The target is a protein-tyrosine-phosphatase from Bacteroidota.

Target sequence: MKILMVCLGNICRSPLAEGILKQKASEAGLNWTVDSAGTNGYHVGEAPHLLSQKVARLNGIDISGQKARRFRASDFQHYDLIYAMASDVMDEIKHIARHEFDPTRADLLLNVLEPSCNKDVPDPWYGTEPGYHSVYSLIESACEEIIRTALKKKTINPQISNPNP

Starting minibinder sequence: SILEFLEKRIKELKEIIKPLSKELTKYDMKGDQETFEKLLPIYLSLQKEHDATHEEYERVKNQ

Modelled complex:
């Protein structure tokens, strides 16, 4: 499975989503490719935001080696699923991708938790460290649900309340 | 030109932000939270200016 996490600048939210899902997929024995990108070019080549790095590190995840890149229309050809952190990000994805946009393979990240509710991951951008911890927890919850759903699909058990691995 | 001025300012801000981020990470990892918290607002302010400068650049470029 190849998954792309997308926010505006690719230094705050999507690096956390990439790092968290990559770690959880590895822990679940899933051989997934997880990457991230931004819809603007403001931070291309830069490491993640200092507070995103700190929050990830405090949770045992090292994202310091990531480098921001711009989202491209061709990402719809290279990834199976594209998750936007927020509605404004999704609008930019549609604008950039034009005819390459595939609505069956793109969704808001938090829709994995509350389908069709279209909630945003808040942009912690200019905020203080507590805001980054809150964003981390919210993204982590979504990533946990992504993994849980994937593991259910690998288990061919009938709807028994006590699944047999 | 205005675009050249904005491009120069963006580059200057990136050259300040990168080493500041590295120094702040050192203070955080050493457990010097007092210094980290004193300098963190400077980092945040510079990042805000950087993005605002990029937005102005795009606005002028697309006129």

Every structure and binding outcome here is a computed prediction, and nothing was measured.

## Trial 1

What happens when the binder takes Y43F and L44W, both in helix 2?

Prediction: It is predicted to bind far worse than the parent, the best design so far. The parent's Y43 rests against target H49 and L50 and hydrogen-bonds to the L50 backbone, while its L44 only grazes the target. The variant has no reliable pose, so either the missing hydroxyl or the bulky tryptophan could be responsible.

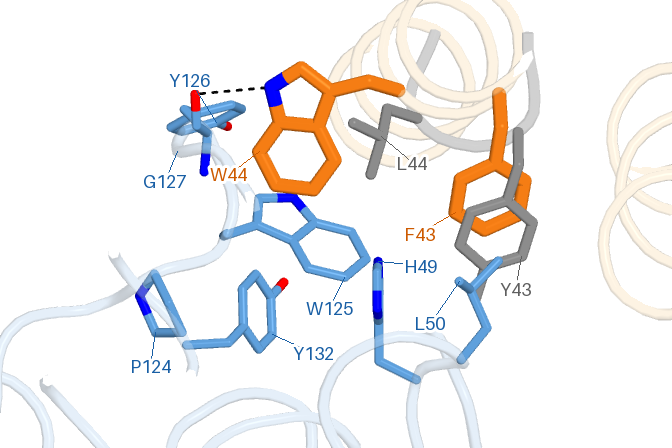
L44W and Y43F near target H49, L50 and Y126, with old side chains gray, new ones orange and target residues blue. In every panel, a dashed line is a polar contact in that particular model; some don't hold up in repeat predictions, and the text doesn't count them.

## Trial 2

How does the binder fare with K14T and D28R in helix 1?

Prediction: Predicted affinity falls sharply, and no dependable pose emerges. Binder K14 formed a salt bridge with target E46, and binder D28 paired with target K54 and R57. Threonine removes one charge and arginine reverses the other, plausibly spoiling both matches.

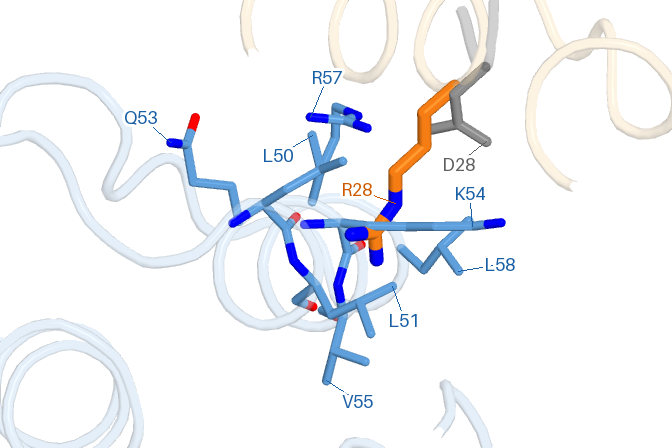
D28R laid onto the parent's pose, near target K54 and R57.

## Trial 3

What if K14I is combined with Y43K?

Prediction: This variant is predicted to bind much worse. Isoleucine cannot reproduce the binder lysine's hydrogen bond to the target Y42 backbone or its salt bridge, and K43 puts a charge where a ring met target L50. Without a trustworthy pose, these explanations remain inferences.

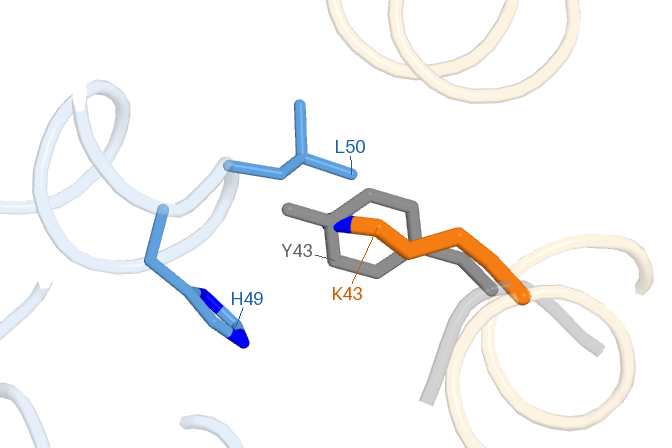
Y43K laid onto the parent's pose, beside target H49 and L50.

## Trial 4

What do Y43I and D51G do to helix 2?

Prediction: Predicted affinity drops steeply, and the binder cannot be placed with confidence. Its D51 hydrogen-bonded to target H43 and W125. Glycine gives up that side chain and tends to destabilize helices, though losing the binder's Y43 ring may matter as much.

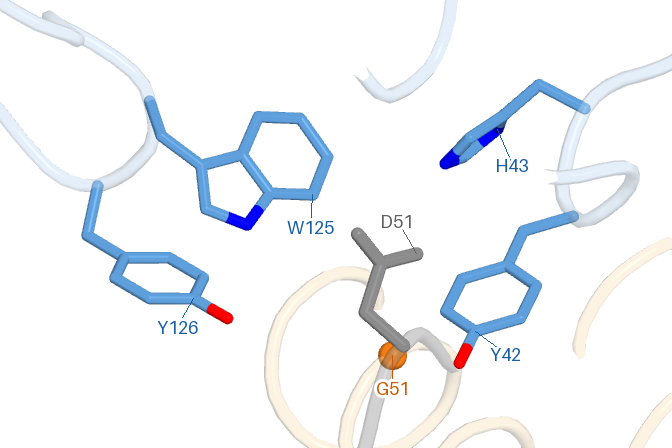
D51G laid onto the parent's pose, near target H43 and W125.

## Trial 5

What follows from L24A in helix 1?

Prediction: The design is predicted to bind far better and becomes the parent. Alanine still touches target L50, which binder L40 now reaches too. Binder T25 gains a hydrogen bond to target Q53, and binder E37 replaces D28 in a salt bridge with target K54. Binder K48 leaves target Y126, and binder D51 loses its hydrogen bond to target W125. The smaller side chain may let the helices settle more closely around target L50.

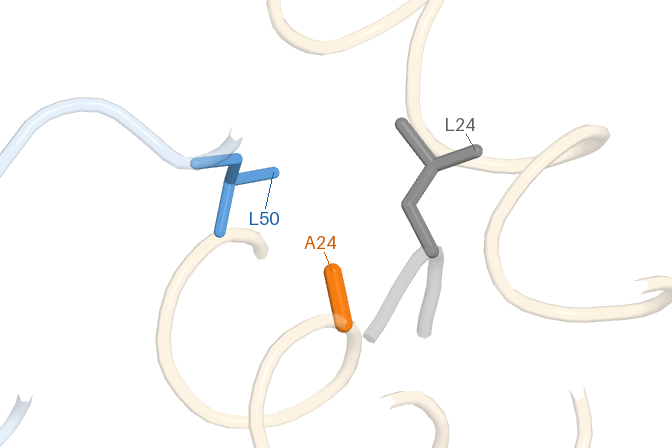
L24A beside target L50.

## Trial 6

How do Q47N and H54F in helix 2 compare with the new parent?

Prediction: The pair is predicted to bind worse. Binder Q47 hydrogen-bonded to target E46 and lay against W125, but the shorter asparagine hardly reaches either. Binder F54 keeps contact with target Y42 and adds G41. Lost reach at position 47 is a possible cause, though the mutations are not separated.

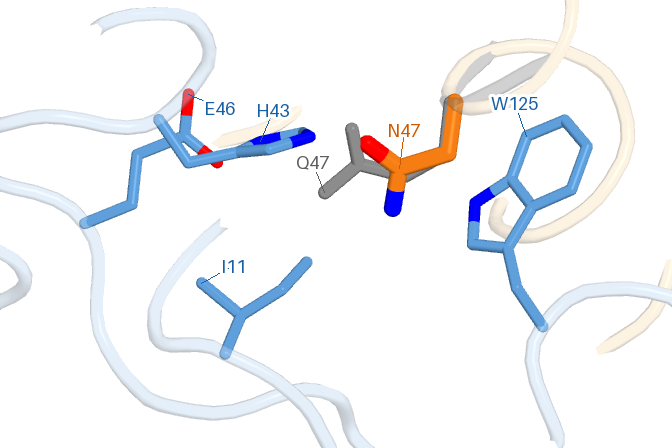
Q47N near target H43, E46 and W125.

## Trial 7

What about Y43F together with L44G?

Prediction: Predicted affinity falls a long way. Binder F43 still meets target H49 and L50, while G44 loses a faint contact with H49. Elsewhere, binder A24 leaves target L50 and binder Q47 loses its bond to target E46. A flexible glycine may unsettle helix 2.

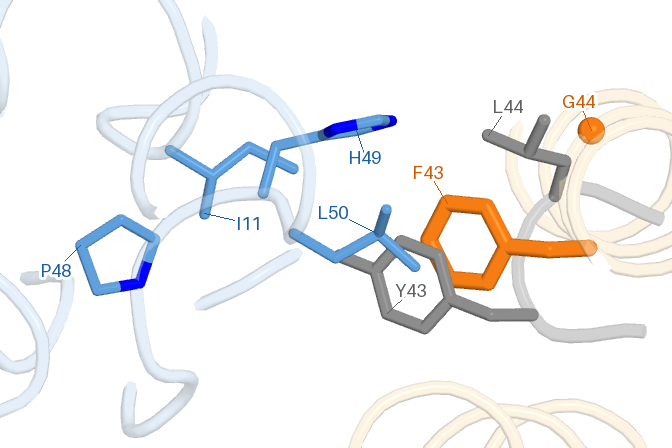
Y43F and L44G near target H49 and L50.

## Trial 8

And if Y43F is paired with T25N in helix 1?

Prediction: The variant is predicted to bind far worse. Binder N25 trades threonine's hydrogen bond to target Q53 for one to R57 and touches L50. Binder F43 keeps the ring's contacts, but L40 leaves target L50 and Q47 switches from target E46 to H49. These exchanges do not clearly explain so large a loss.

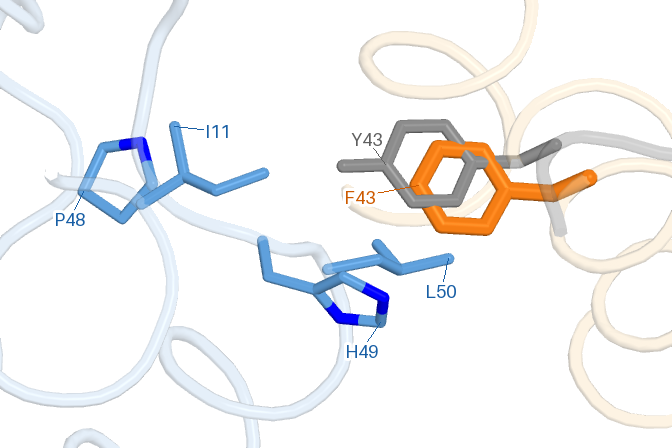
Y43F beside target H49 and L50.

## Trial 9

What comes of K18H in helix 1 with Y43Q?

Prediction: Predicted affinity is much lower, with no credible pose. Binder K18 only brushed target V44, G45 and E46, whereas binder Y43 lay against target H49 and L50. Losing the ring seems the likelier cause, but neither mutation is tested alone.

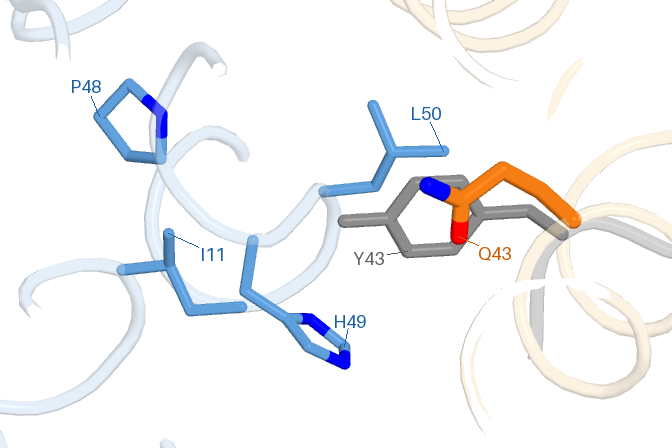
Y43Q beside target H49 and L50.

## Trial 10

What does the charge reversal E55K do in helix 2?

Prediction: Predicted affinity is essentially unchanged, and the parent stays. Binder E55 touched and hydrogen-bonded to target Y42, while K55 bonds to target Y126. Binder D51 also moves its hydrogen bond, from target H43 to Y126. Tyrosine's hydroxyl can partner either charge, so the exchanges may balance.

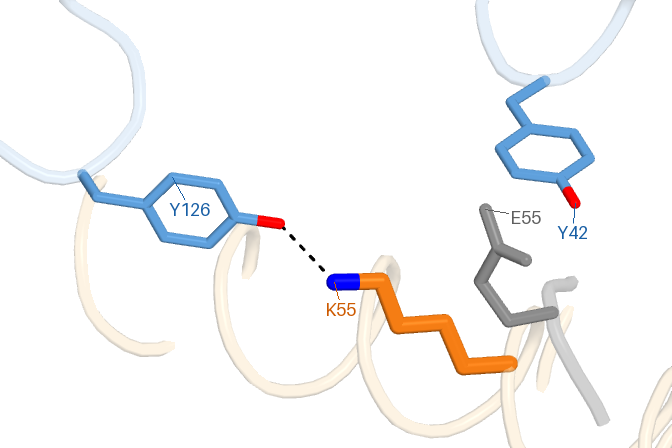
E55K near target Y42 and Y126.

## Trial 11

How does the isomer swap L40I in helix 2 turn out?

Prediction: The design is predicted to bind worse. Binder L40 spans target L50 and L51, while isoleucine reaches only L51. Branching closer to the backbone probably makes it a poorer fit across the pair.

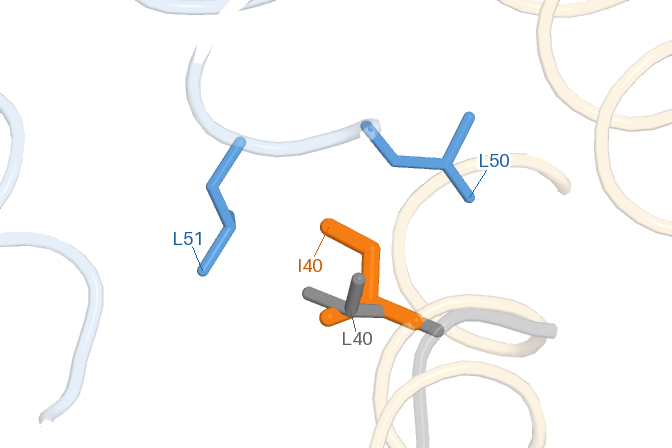
L40I beside target L50 and L51.

## Trial 12

What happens with D28H and D51E?

Prediction: Predicted affinity falls heavily. Binder H28 lies against target K54 and R57 but loses aspartate's salt bridge to R57. The longer binder E51 touches target Y42 and W125, and hydrogen-bonds to W125 instead of H43. The new contacts apparently do not repay the lost polar ones.

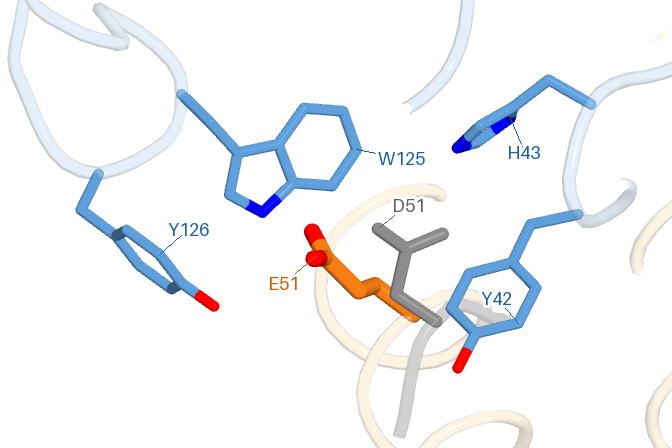
D51E near target Y42, H43 and W125.

## Trial 13

What is the effect of K14R with Q47M?

Prediction: This design is predicted to bind better and becomes the parent. Binder R14 keeps the hydrogen bond to the target Y42 backbone, drops the one to V44, and lies along E46 in a salt bridge. Binder M47 gives up glutamine's bond to target E46 but nestles against both H43 and W125, rings that suit a flexible nonpolar chain.

Binder D28 retakes target K54 from E37, and binder H50 and D51 add contacts with target H43 and Y42, respectively. Binder T25 lets go of target Q53, and binder L40 of target L50. Either mutation, or both, could account for the gain.

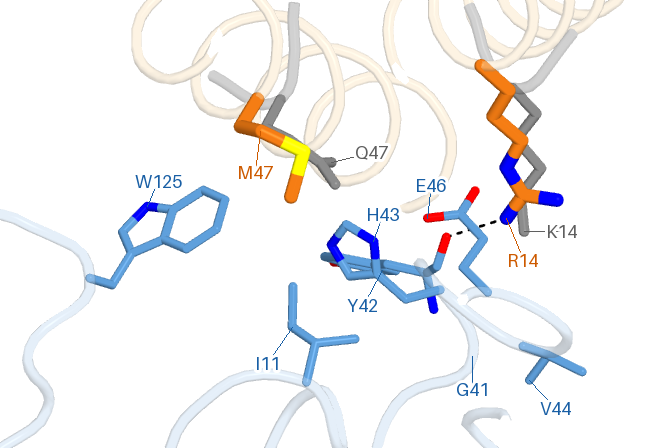
K14R and Q47M near target Y42, H43, E46 and W125.

## Trial 14

What does R9K in helix 1 change?

Prediction: The variant is predicted to bind about as well as the parent and is not carried forward. Neither side chain makes lasting contact with the target, and the charge is preserved.

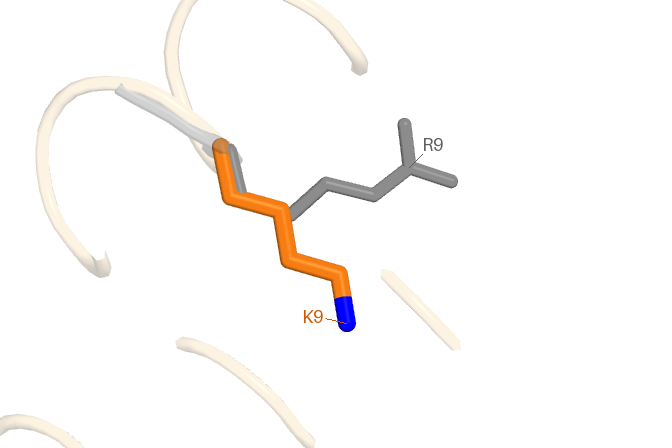
R9K, with no target residue close enough to draw.

## Trial 15

How does M47T fare?

Prediction: Predicted affinity falls. Binder T47 still touches target W125 but not H43, suggesting that this site rewards a longer side chain. Binder D28 and M29 also lose contacts with target K54 and R57, respectively, while binder T25, E37 and L40 recover their earlier ones.

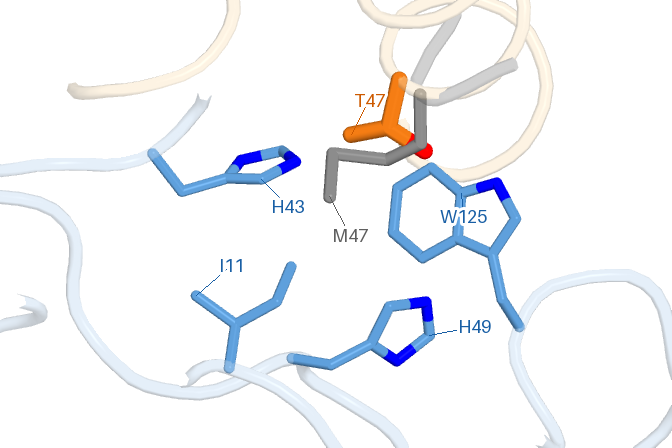
M47T near target H43 and W125.

## Trial 16

What does L40I do in the parent carrying R14 and M47?

Prediction: Predicted affinity holds about level, so the parent is kept. Binder position 40 switches from target L51 to L50, while binder A24 and F36 lose contact with L50. Unlike in trial 11, the parent's leucine touches only one of the target leucines, so there may be less to lose.

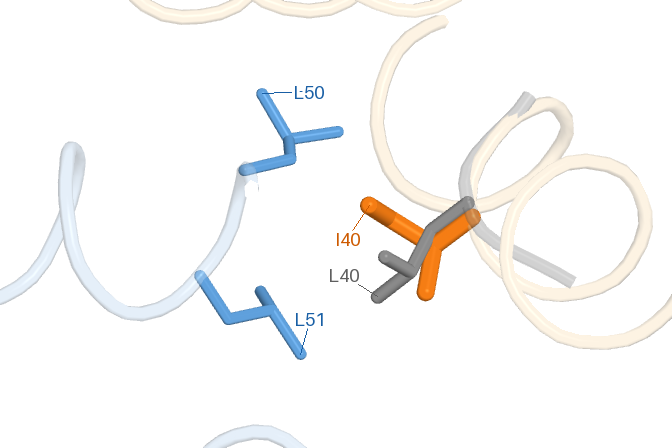
L40I near target L50 and L51.

## Trial 17

What about S21L in helix 1 with E37Q in helix 2?

Prediction: The pair is predicted to bind worse. Binder L21 presses on target L50, which serine only skimmed, and binder Q37 removes a negative charge close to target E129. Both look helpful, so the contacts do not explain the decline. Crowding near target L50 is one possibility.

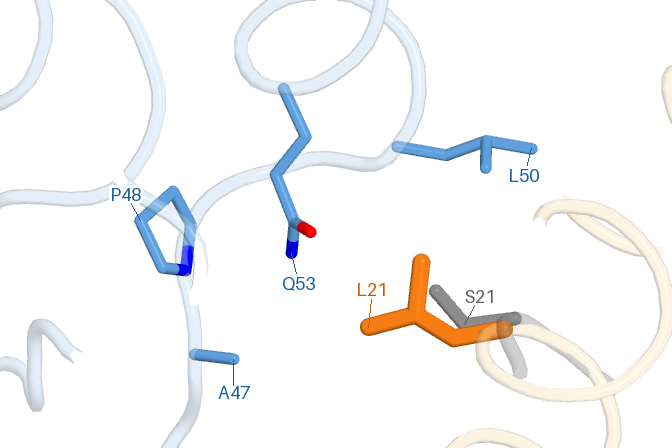
S21L near target L50 and Q53.

## Trial 18

What results from E37L and M47K?

Prediction: Predicted affinity falls greatly. Binder L37 removes the like-charge pairing with target E129. Binder K47 keeps contact with target W125, hydrogen-bonds to H43 and forms a salt bridge with E46. However, binder D28 loses its salt bridge to target K54, binder Y43 its bond to the target L50 backbone, and binder H50 its contact with target H43. The cost of shielding a charge from water may contribute, but neither mutation is isolated.

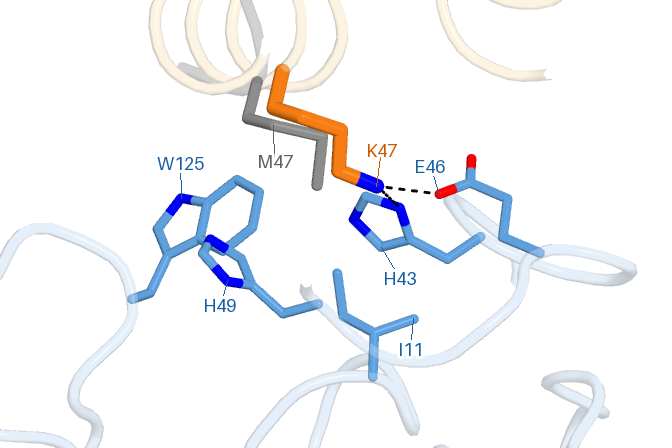
M47K near target H43, E46 and W125.

## What this target wants

The best design comes from trial 13. It carries K14R, L24A and Q47M, and is predicted to bind far better than the start, with a confidently modelled interface.

Its sequence: SILEFLEKRIKELREIIKPLSKEATKYDMKGDQETFEKLLPIYLSLMKEHDATHEEYERVKNQ

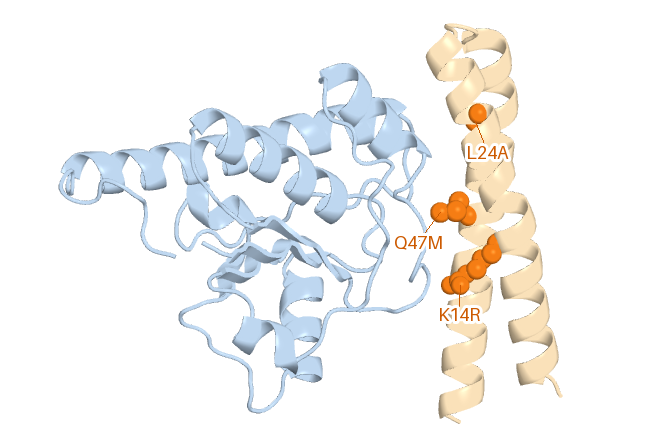
The final complex, with the target pale blue, the binder pale orange and side chains that differ from the start as orange spheres.

Around target L50 and L51, the predictions favor a fitted nonpolar surface made of binder A24, F36, L40 and Y43. Small size at position 24 gives the clearest single gain. Tyrosine at 43 appears worth keeping, since every variant replacing it is predicted to bind far worse, although each carries a second mutation.

Around target Y42, H43 and W125, the predictions favor a long nonpolar side chain, methionine, at binder position 47, alongside H50, D51 and H54. Complementary charges complete the interface, with binder R14 facing target E46 and binder D28 facing target K54 and R57. Binder positions 9 and 55 tolerate lysine.

The predictions argue against shortening position 47 and, less directly, against removing the charges at 14 and 28, placing glycine in helix 2 or adding bulk beside target L50. Removing the apparent repulsion at binder E37 brings no predicted gain in either pairing tried, so a contact that looks better on its own need not improve the whole interface.